Side-chain swaps in an antibody Fv against a response regulator

The starting design is an antibody Fv whose heavy chain (HC) and light chain (LC) both rest against a response regulator from Roseobacteraceae, possibly a single domain of that protein. All structures and binding effects described here are predicted by computation, and none has been measured.

Target: MTFRILHVDDDVLFCEFVQAIFTEEEGYEVVSRQSADDALASVEDLQPDVIIVDIMMPTTGGLVLVQELRQIPATAQTPVILLSARSGHLEQYDSFREIASVRLTKPIQPDVLRSEVKAIRAKGGTGDRQGP

Starting design: VH: DVQLQESGPSLVKPSQTLSLTCSVTGDSLTNSVLSWIRKFPGNRLEYMGYVDYKGKTSYNPSLKSRISITRDTSKNQYYLDLNSVTTEDTATYYCANDDTGYWGQGTLVTVSA VL: DIVLTQSPATLSVTPGNSVSLSCRASQSIWSPLHWYQQKSHESPRLLIKYADTLESGIPSRFSGSGSGTDFTLSINSVETEDFGMYFCQQDFNYPYTFGGGTKLEIK

The predicted pose of the binder on its target:
């Protein structure tokens, strides 16, 4: 079974970086989208198991994207990892639990991102895509 | 232990460019998001824009044709340029570290003929 | 842009009494809503982040609540050092915006 990661980030080079993190990982697939609109148009076909979202995107930011993903049955329960260049001292674990499963600060350490995605997969229990 | 200090002219004539410097001391913030915020007379605050850890900028659409935010990481300095100012740009200007929520002391800039 | 409406514009209070300051967002923003205090001749100071999380070093008489559109900053037993301006700020979506402020003054 392939665990499908949807990564949404307007930074093409960062998208390539995240793709590379999972290149050697058996059973993982990363699909990259560069805007919230492109991601939203794709999710019903993609059926992602986890969504990695950059908060600071132009036009439509990452938090708006997550808000809209919650309205779509295919992704309403899908775990979200938020990435932000703005983090550190404004980061509060409890405040983000309603919005996202995990929040990570850029620059991202590859081992940390890989570990968090693997932890989300392990919590899914069966290795299949989760449904209600 | 991290401090932010704004500096620049306190008086600028209409149609000129307002140029300010934010100096960071106590620690390097090269991996931080730094923003500029201004407070108008009457206590209205406006988020002007930011520069992130890679030098990527984003500007308030109300200012995007007039504003430039740059940085020099070797000097731990950040810069604000606001072109074509009018008297309505009179404000106290702050730089802020968006990661920590800390602001500089602010510098009042008056735009007057 | 997301408009944050603070009320009241001015609050007069006798020290020792409790107050609540309101911030209303023009659309639902979940919890990326922060509260700042600015006293005369000082820079703004972060009090509350993400609607309800007290910043380190801020007295426990300050608290925040709310989500979505309606947010409240509460000060239990106001002290003389608390007088000044209070602003809410959202970073849910760009451009980030501030409320118009509430002035807390001695009655």
């Amino acid at each position: 079974m392939t665990f499908r990661i949807l990564h949404v980030d307007d930074d093409v080079l960062f998208c390539e970086f995240v793709q590379a993190i999972f290149t050697e990982e058996e059973g993982y697939e990363v699909v990259s989208r560069q805007s919230a609109d492109d991601a939203l148009a794709s999710v019903e076909d993609l059926q992602p198991d986890v969504i990695i979202v950059d908060i600071m995107m132009p036009t439509t930011g990452g938090l708006v994207l997550v808000q809209e993903l919650r309205q779509i049955p295919a992704t309403a329960q899908t775990p979200v990892i938020l990435l932000s260049a703005r983090s550190g001292h404004l980061e509060q674990y409890d405040s983000f639990r309603e919005i996202a499963s995990v929040r990570l600060t850029k620059p991202i350490q590859p081992d940390v991102l890989r570990s968090e995605v693997k932890a989300i997969r392990a919590k899914g229990g069966t290795g299949d895509r989760q449904g209600p | 232990d991290v401090q932010l200090q704004e500096s620049g002219p306190s008086l600028v004539k209409p149609s000129q460019t307002l140029s300010l410097t934010c100096s960071v001391t106590g620690d390097s913030l090269t991996n931080s998001v730094l923003s500029w915020i201004r407070k108008f007379p009457g206590n209205r605050l406006e988020y002007m824009g930011y520069v992130d850890y890679k030098g990527k900028t984003s500007y308030n659409p109300s200012l995007k044709s007039r504003i430039s935010i740059t940085r020099d990481t070797s000097k731990n300095q950040y810069y604000l340029d606001l072109n074509s100012v009018t008297t309505e740009d009179t404000a106290t200007y702050y730089c802020a570290n968006d990661d920590t929520g800390y602001w500089g002391q602010g510098t009042l800039v008056t735009v007057s003929a | 842009d997301i408009v944050l409406t603070q009320s009241p514009a001015t609050l007069s209070v006798t020290p020792g009494n409790s107050v609540s300051l309101s911030c209303r967002a023009s659309q639902s923003i979940w919890s990326p809503l922060h509260w700042y205090q600015q006293k005369s001749h000082e820079s703004p100071r972060l009090l509350i982040k993400y609607a309800d999380t007290l910043e380190s070093g801020i007295p426990s008489r300050f608290s925040g609540s709310g989500s979505g559109t309606d947010f409240t900053l509460s000060i239990n037993s106001v002290e003389t050092e608390d007088f000044g301006m209070y602003f809410c700020q959202q970073d849910f979506n760009y451009p980030y915006t501030f409320g118009g402020g509430t002035k807390l003054e001695i009655k």

Numbering runs sequentially along each chain. Binder residues carry HC or LC, and bare residue names belong to the target.

The HC lies mainly over the target's loops. In CDR-H2, HC K54 pairs with D11, HC K56 pairs with D10, and HC Y53 rests on A85, K106 and P107. R86 forms salt bridges with HC D98 and LC D91. The LC mostly covers helical surface, with LC W30 against V66, Q67 and I99. Each candidate is made from the best design so far, the working design, and compared with it.

HC D99 in CDR-H3 hydrogen-bonds to the backbone of S87, and LC F92 in CDR-L3 lies against L63, V64 and Q67. How does binding shift, if at all, with HC D99N/LC F92I? The prediction shifts sharply downward, and the pair is dropped. No reliable pose emerges. One swap removes a charge and the other trades a flat ring for a branched side chain, and either could be responsible.

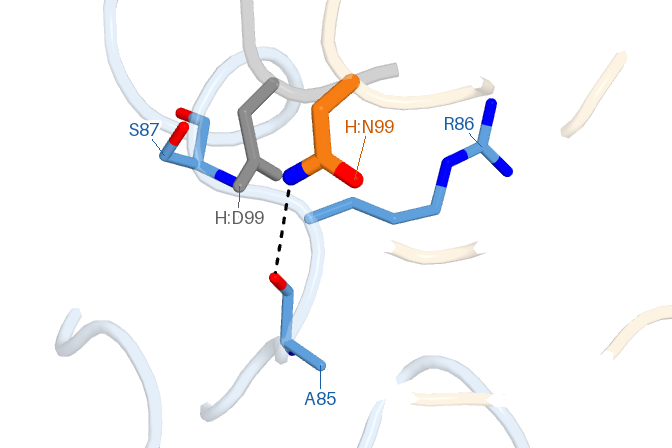
HC D99N beside A85, R86 and S87, with the old side chain gray, the new one orange and target residues blue. Here and below, any dashes link polar atoms that lie close in one sampled model; a bond that most other predictions lack is treated as absent in the text.

Suppose HC D99F alone replaces the aspartate that bonds to S87. What happens to binding? Predicted binding decreases greatly, so the aspartate stays. The complex cannot be placed with confidence. Phenylalanine cannot accept that hydrogen bond, and its ring probably fits poorly against this polar loop.

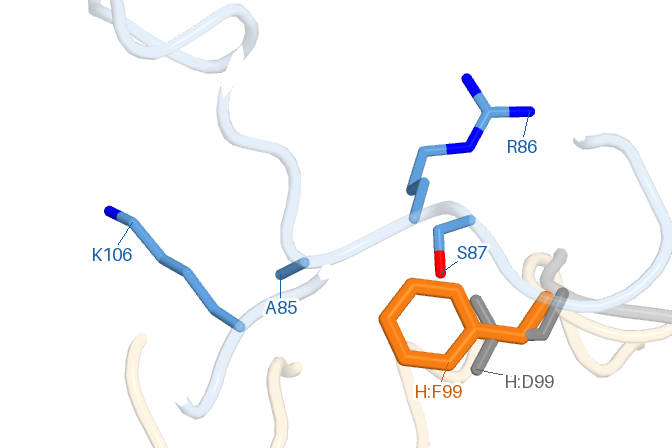
HC D99F laid onto the earlier design's pose, near A85, R86, S87 and K106.

LC Y50 in CDR-L2 rests on L90, S95 and F96, while LC D91 in CDR-L3 pairs with R86. What does LC Y50R/D91G do to affinity? It reduces predicted affinity severely, and neither swap is kept. With no dependable pose, the cause is uncertain. Arginine brings charge to a largely hydrophobic patch, and glycine deprives R86 of an acidic partner.

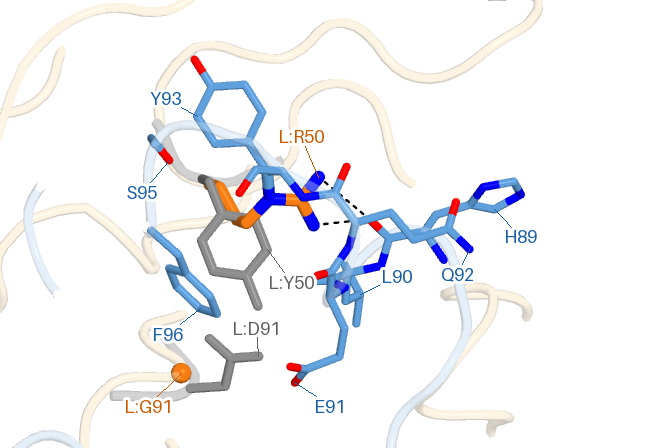
LC Y50R/D91G with the target stretch from H89 to Y93, plus S95 and F96.

HC V33 in CDR-H1 touches M56, A85 and R86, the arginine that LC D91 also holds. How does HC V33T/LC D91Y alter the interaction? The modelled interaction is greatly diminished, and the working design stands. The pose is unresolved. Threonine keeps valine's shape but adds polarity, while tyrosine replaces a charge with bulk. The lost salt bridge is a plausible cause, though the pair cannot establish it.

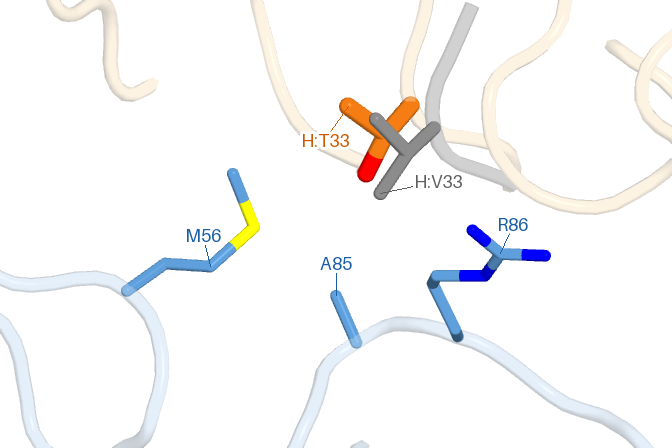
HC V33T with M56, A85 and R86.

LC K49, in the framework, only grazes H89, while LC F92 covers L63, V64 and Q67. Does LC K49P/F92Q improve recognition of the target? No, predicted recognition worsens greatly, and both swaps are discarded. No convincing arrangement is found. Proline may distort the backbone leading into CDR-L2, and glutamine may be too polar for the leucine and valine it would face.

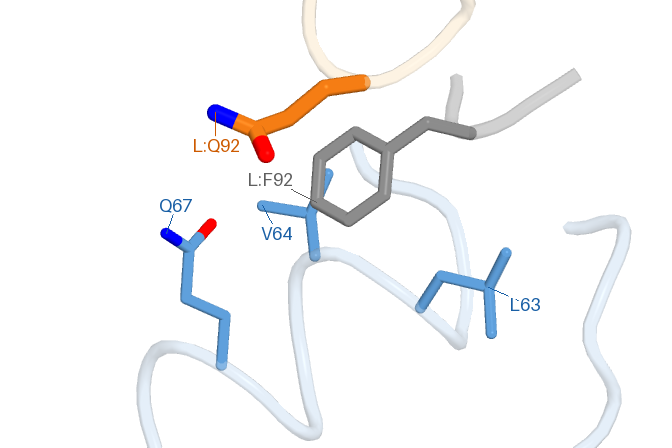
LC F92Q with L63, V64 and Q67.

How does binding shift when LC K49V alone replaces the lysine grazing H89? It shifts downward in the prediction, so the lysine remains. Valine brushes H89 much as before, and LC Y96 gains contact with M56. However, HC V33 leaves R86, HC Y53 leaves A85, and HC D99 loses its bond to S87. The local contact does not explain this, but the distant losses suggest that the Fv settles differently.

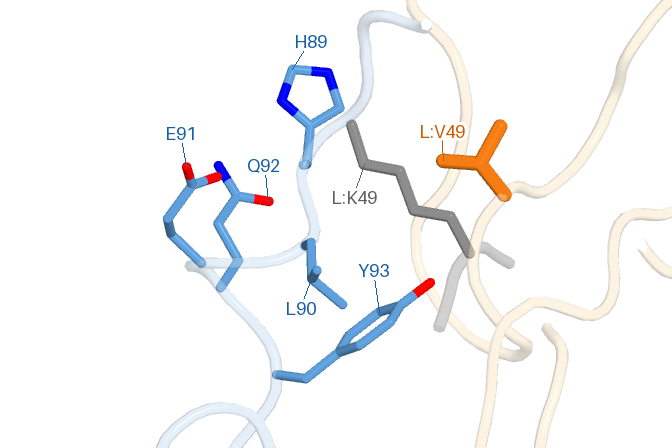
LC K49V with H89, L90, E91, Q92 and Y93.

HC T100 in CDR-H3 has no lasting target contact, whereas LC D91 forms its salt bridge with R86. What happens to binding with HC T100V/LC D91A? Computed binding decreases, and the pair is set aside. The valine stays clear of the target, and the alanine only skims L63. HC K56 gains a salt bridge with D54 and a bond to the M56 backbone, while HC V33 loses M56. Giving up the R86 pairing is the likeliest cost, consistent with the glycine and tyrosine candidates, although each includes a second swap.

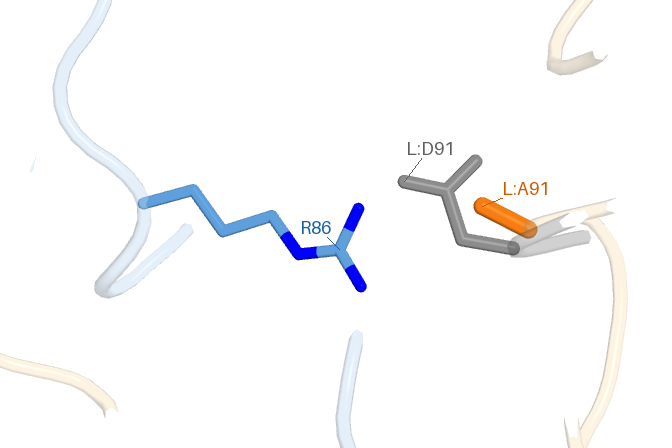
LC D91A beside R86.

HC S58 in CDR-H2 makes no consistent contact, and HC D98 in CDR-H3 lies against R86 in a salt bridge. What does HC S58L/D98P do to affinity? It raises predicted affinity, and this becomes the working design. Leucine reaches M56, M57 and P58, while proline hydrogen-bonds to R86 through its backbone. HC Y50 now meets R86, HC D52 meets A85 and HC K56 pairs with D54, though HC V33 loses M56. Leucine plausibly covers exposed hydrophobic surface and proline may stiffen its loop, but this comparison cannot divide the credit.

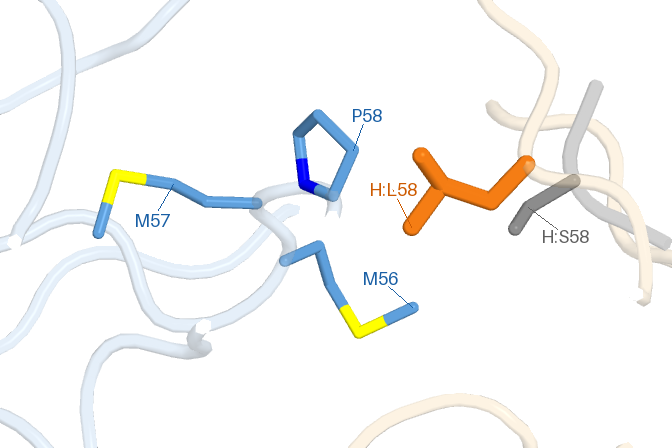
HC S58L with M56, M57 and P58.

LC Y94 in CDR-L3 makes only glancing contact with T59. How does LC Y94Q alter the interaction? The predicted interaction is enhanced, and the swap is carried forward. Glutamine lightly touches M56, M57 and T59, while LC K49 loses a hydrogen bond to Y93. These contacts do not clearly explain the gain. A slimmer, flexible side chain may simply fit better beside the loop.

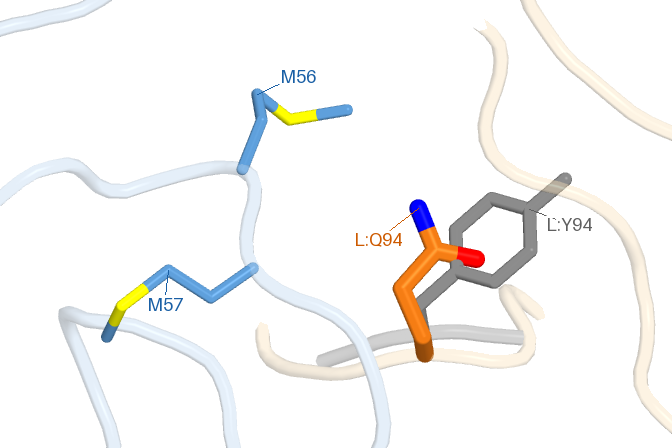
LC Y94Q near M56 and M57.

HC D52 in CDR-H2 sits against A85. Does HC D52Y improve recognition? No, modelled recognition becomes much worse, and the aspartate is retained. Tyrosine touches both A85 and M56 and bonds to the M56 backbone. But HC K56 loses its own bond to that backbone and its salt bridge with D54, and HC K54 parts from D11. The ring probably displaces the neighboring lysines, whose interactions seem worth more than the added packing.

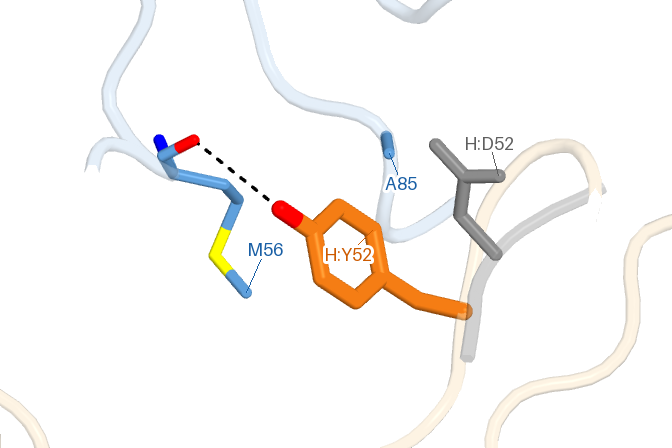
HC D52Y with M56 and A85.

In CDR-L3, LC N93 bonds to the G61 backbone and touches V64, while LC Y96 rests on M56. How does binding shift with LC N93S/Y96R? Predicted binding shifts steeply downward, and the working design is unchanged. No trustworthy pose results. Serine may be too short to reach G61, and arginine may put an unwelcome positive charge near R86.

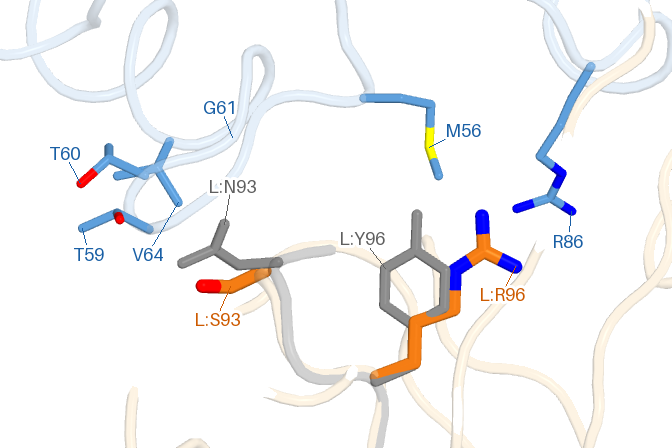
LC N93S/Y96R laid onto the earlier design's pose, with M56, T59, T60, G61, V64 and R86.

HC L58 covers M56, M57 and P58. What happens to binding if HC L58S restores the original serine? Binding is predicted to decrease, so leucine stays. Serine holds no stable contact, and the links from HC Y50 to R86, HC D52 to A85 and HC K56 to D54 disappear. This single swap shows that leucine contributes in its own right, probably by seating CDR-H2 as well as burying hydrophobic surface. The proline's separate contribution remains unknown.

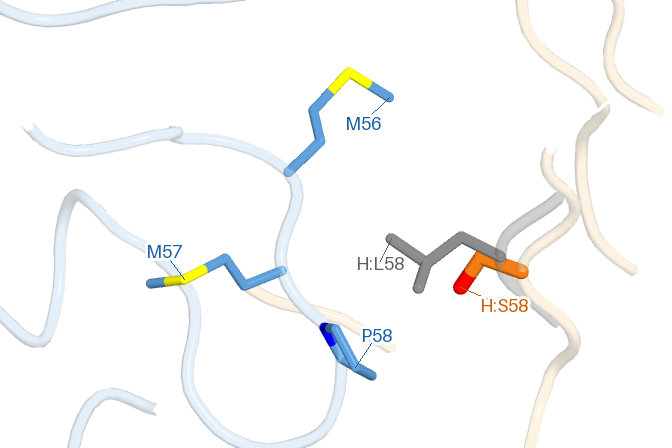
HC L58S with M56, M57 and P58.

HC K54 pairs with D11, and LC N93 contacts the G61 backbone and V64. What does HC K54R/LC N93T do to affinity? It reduces expected affinity, and neither swap is adopted. Arginine keeps the D11 salt bridge but approaches the positive charge of K106. Threonine keeps V64 but loses the bond to G61. Repulsion, the missing bond or both could account for the decline.

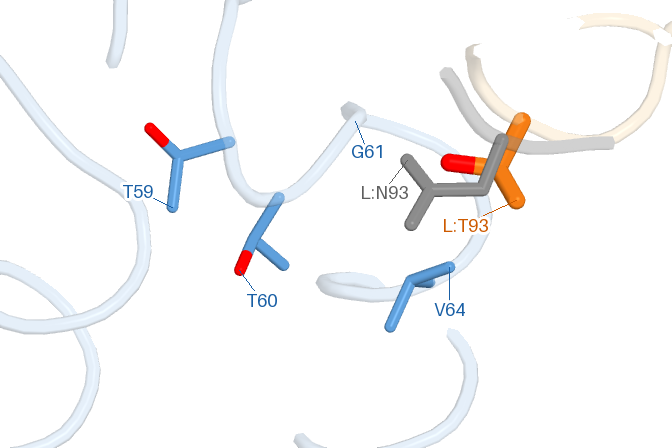
LC N93T with T59, T60, G61 and V64.

In the working design, HC D99 lies against R86 in a salt bridge and bonds to both the side chain and backbone of S87. How does HC D99W alter the interaction? The computed interaction is severely diminished, and the swap is rejected. The binder takes a different pose, with tryptophan against P107 and Q109. As with phenylalanine, a large ring appears unable to replace this small, charged anchor.

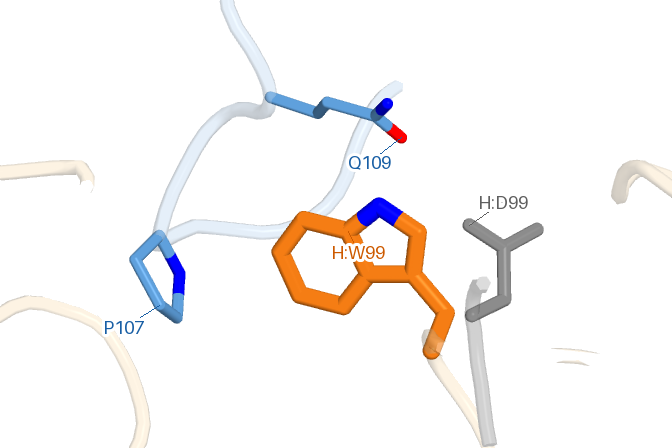
HC D99W near P107 and Q109, with the old binder laid onto the new pose.

LC F92 lies against L63, V64 and Q67, and LC Y96 against M56. Does LC F92M/Y96L improve recognition? Yes, predicted recognition improves, and both swaps join the working design. Methionine keeps the same helix contacts, leucine only brushes R86, and LC N93 gains a bond to the T59 backbone. A flexible hydrophobic side chain and a smaller neighbor may let CDR-L3 settle more closely, but neither swap can be credited alone.

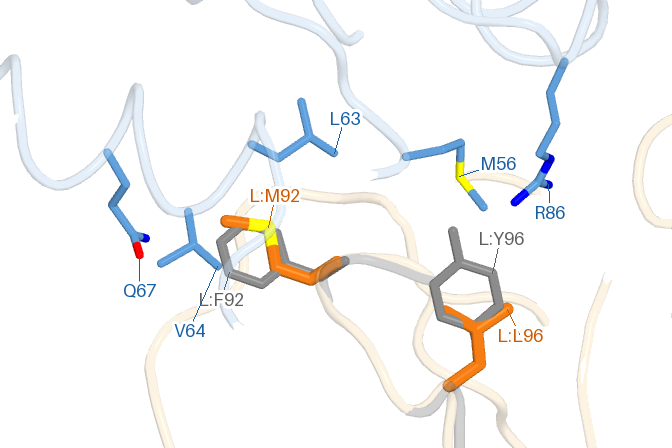
LC F92M/Y96L with M56, L63, V64, Q67 and R86.

The best design overall carries HC S58L/D98P and LC F92M/Y94Q/Y96L. It is predicted to bind far better than the start, with a confidently modelled interface.

Final design: VH: DVQLQESGPSLVKPSQTLSLTCSVTGDSLTNSVLSWIRKFPGNRLEYMGYVDYKGKTLYNPSLKSRISITRDTSKNQYYLDLNSVTTEDTATYYCANPDTGYWGQGTLVTVSA VL: DIVLTQSPATLSVTPGNSVSLSCRASQSIWSPLHWYQQKSHESPRLLIKYADTLESGIPSRFSGSGSGTDFTLSINSVETEDFGMYFCQQDMNQPLTFGGGTKLEIK

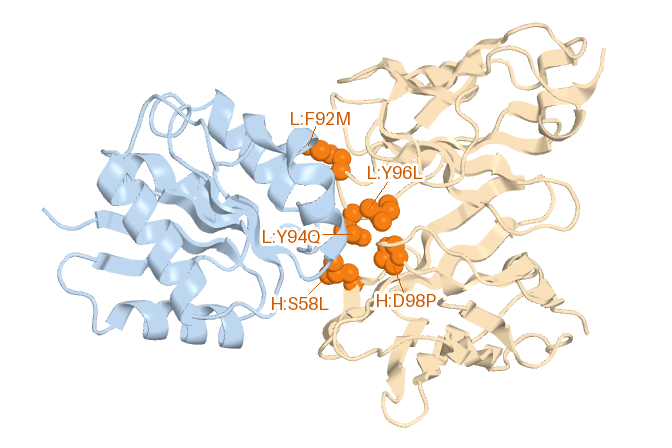
The whole final complex, with the target pale blue, the binder pale orange and side chains that differ from the start as orange spheres.

The predictions favor a binder that meets R86 and S87 with aspartates at HC 99 and LC 91, though the evidence for the latter comes only from paired swaps. Proline can replace the acid at HC 98. They also favor hydrophobic cover, with leucine at HC 58 over M56, M57 and P58, and methionine at LC 92 over L63 and V64, alongside the retained LC W30 and LC Y50.

Around these, the favored design keeps HC K54 facing D11, HC K56 facing D10 and D54, and LC K49, which ends up paired with E91. Asparagine at LC 93 bonds to the target backbone, with glutamine at LC 94 and leucine at LC 96 in place of tyrosines. The predictions argue against large rings at HC 52 and HC 99 and valine at LC 49, and more tentatively against arginines that approach R86 or K106.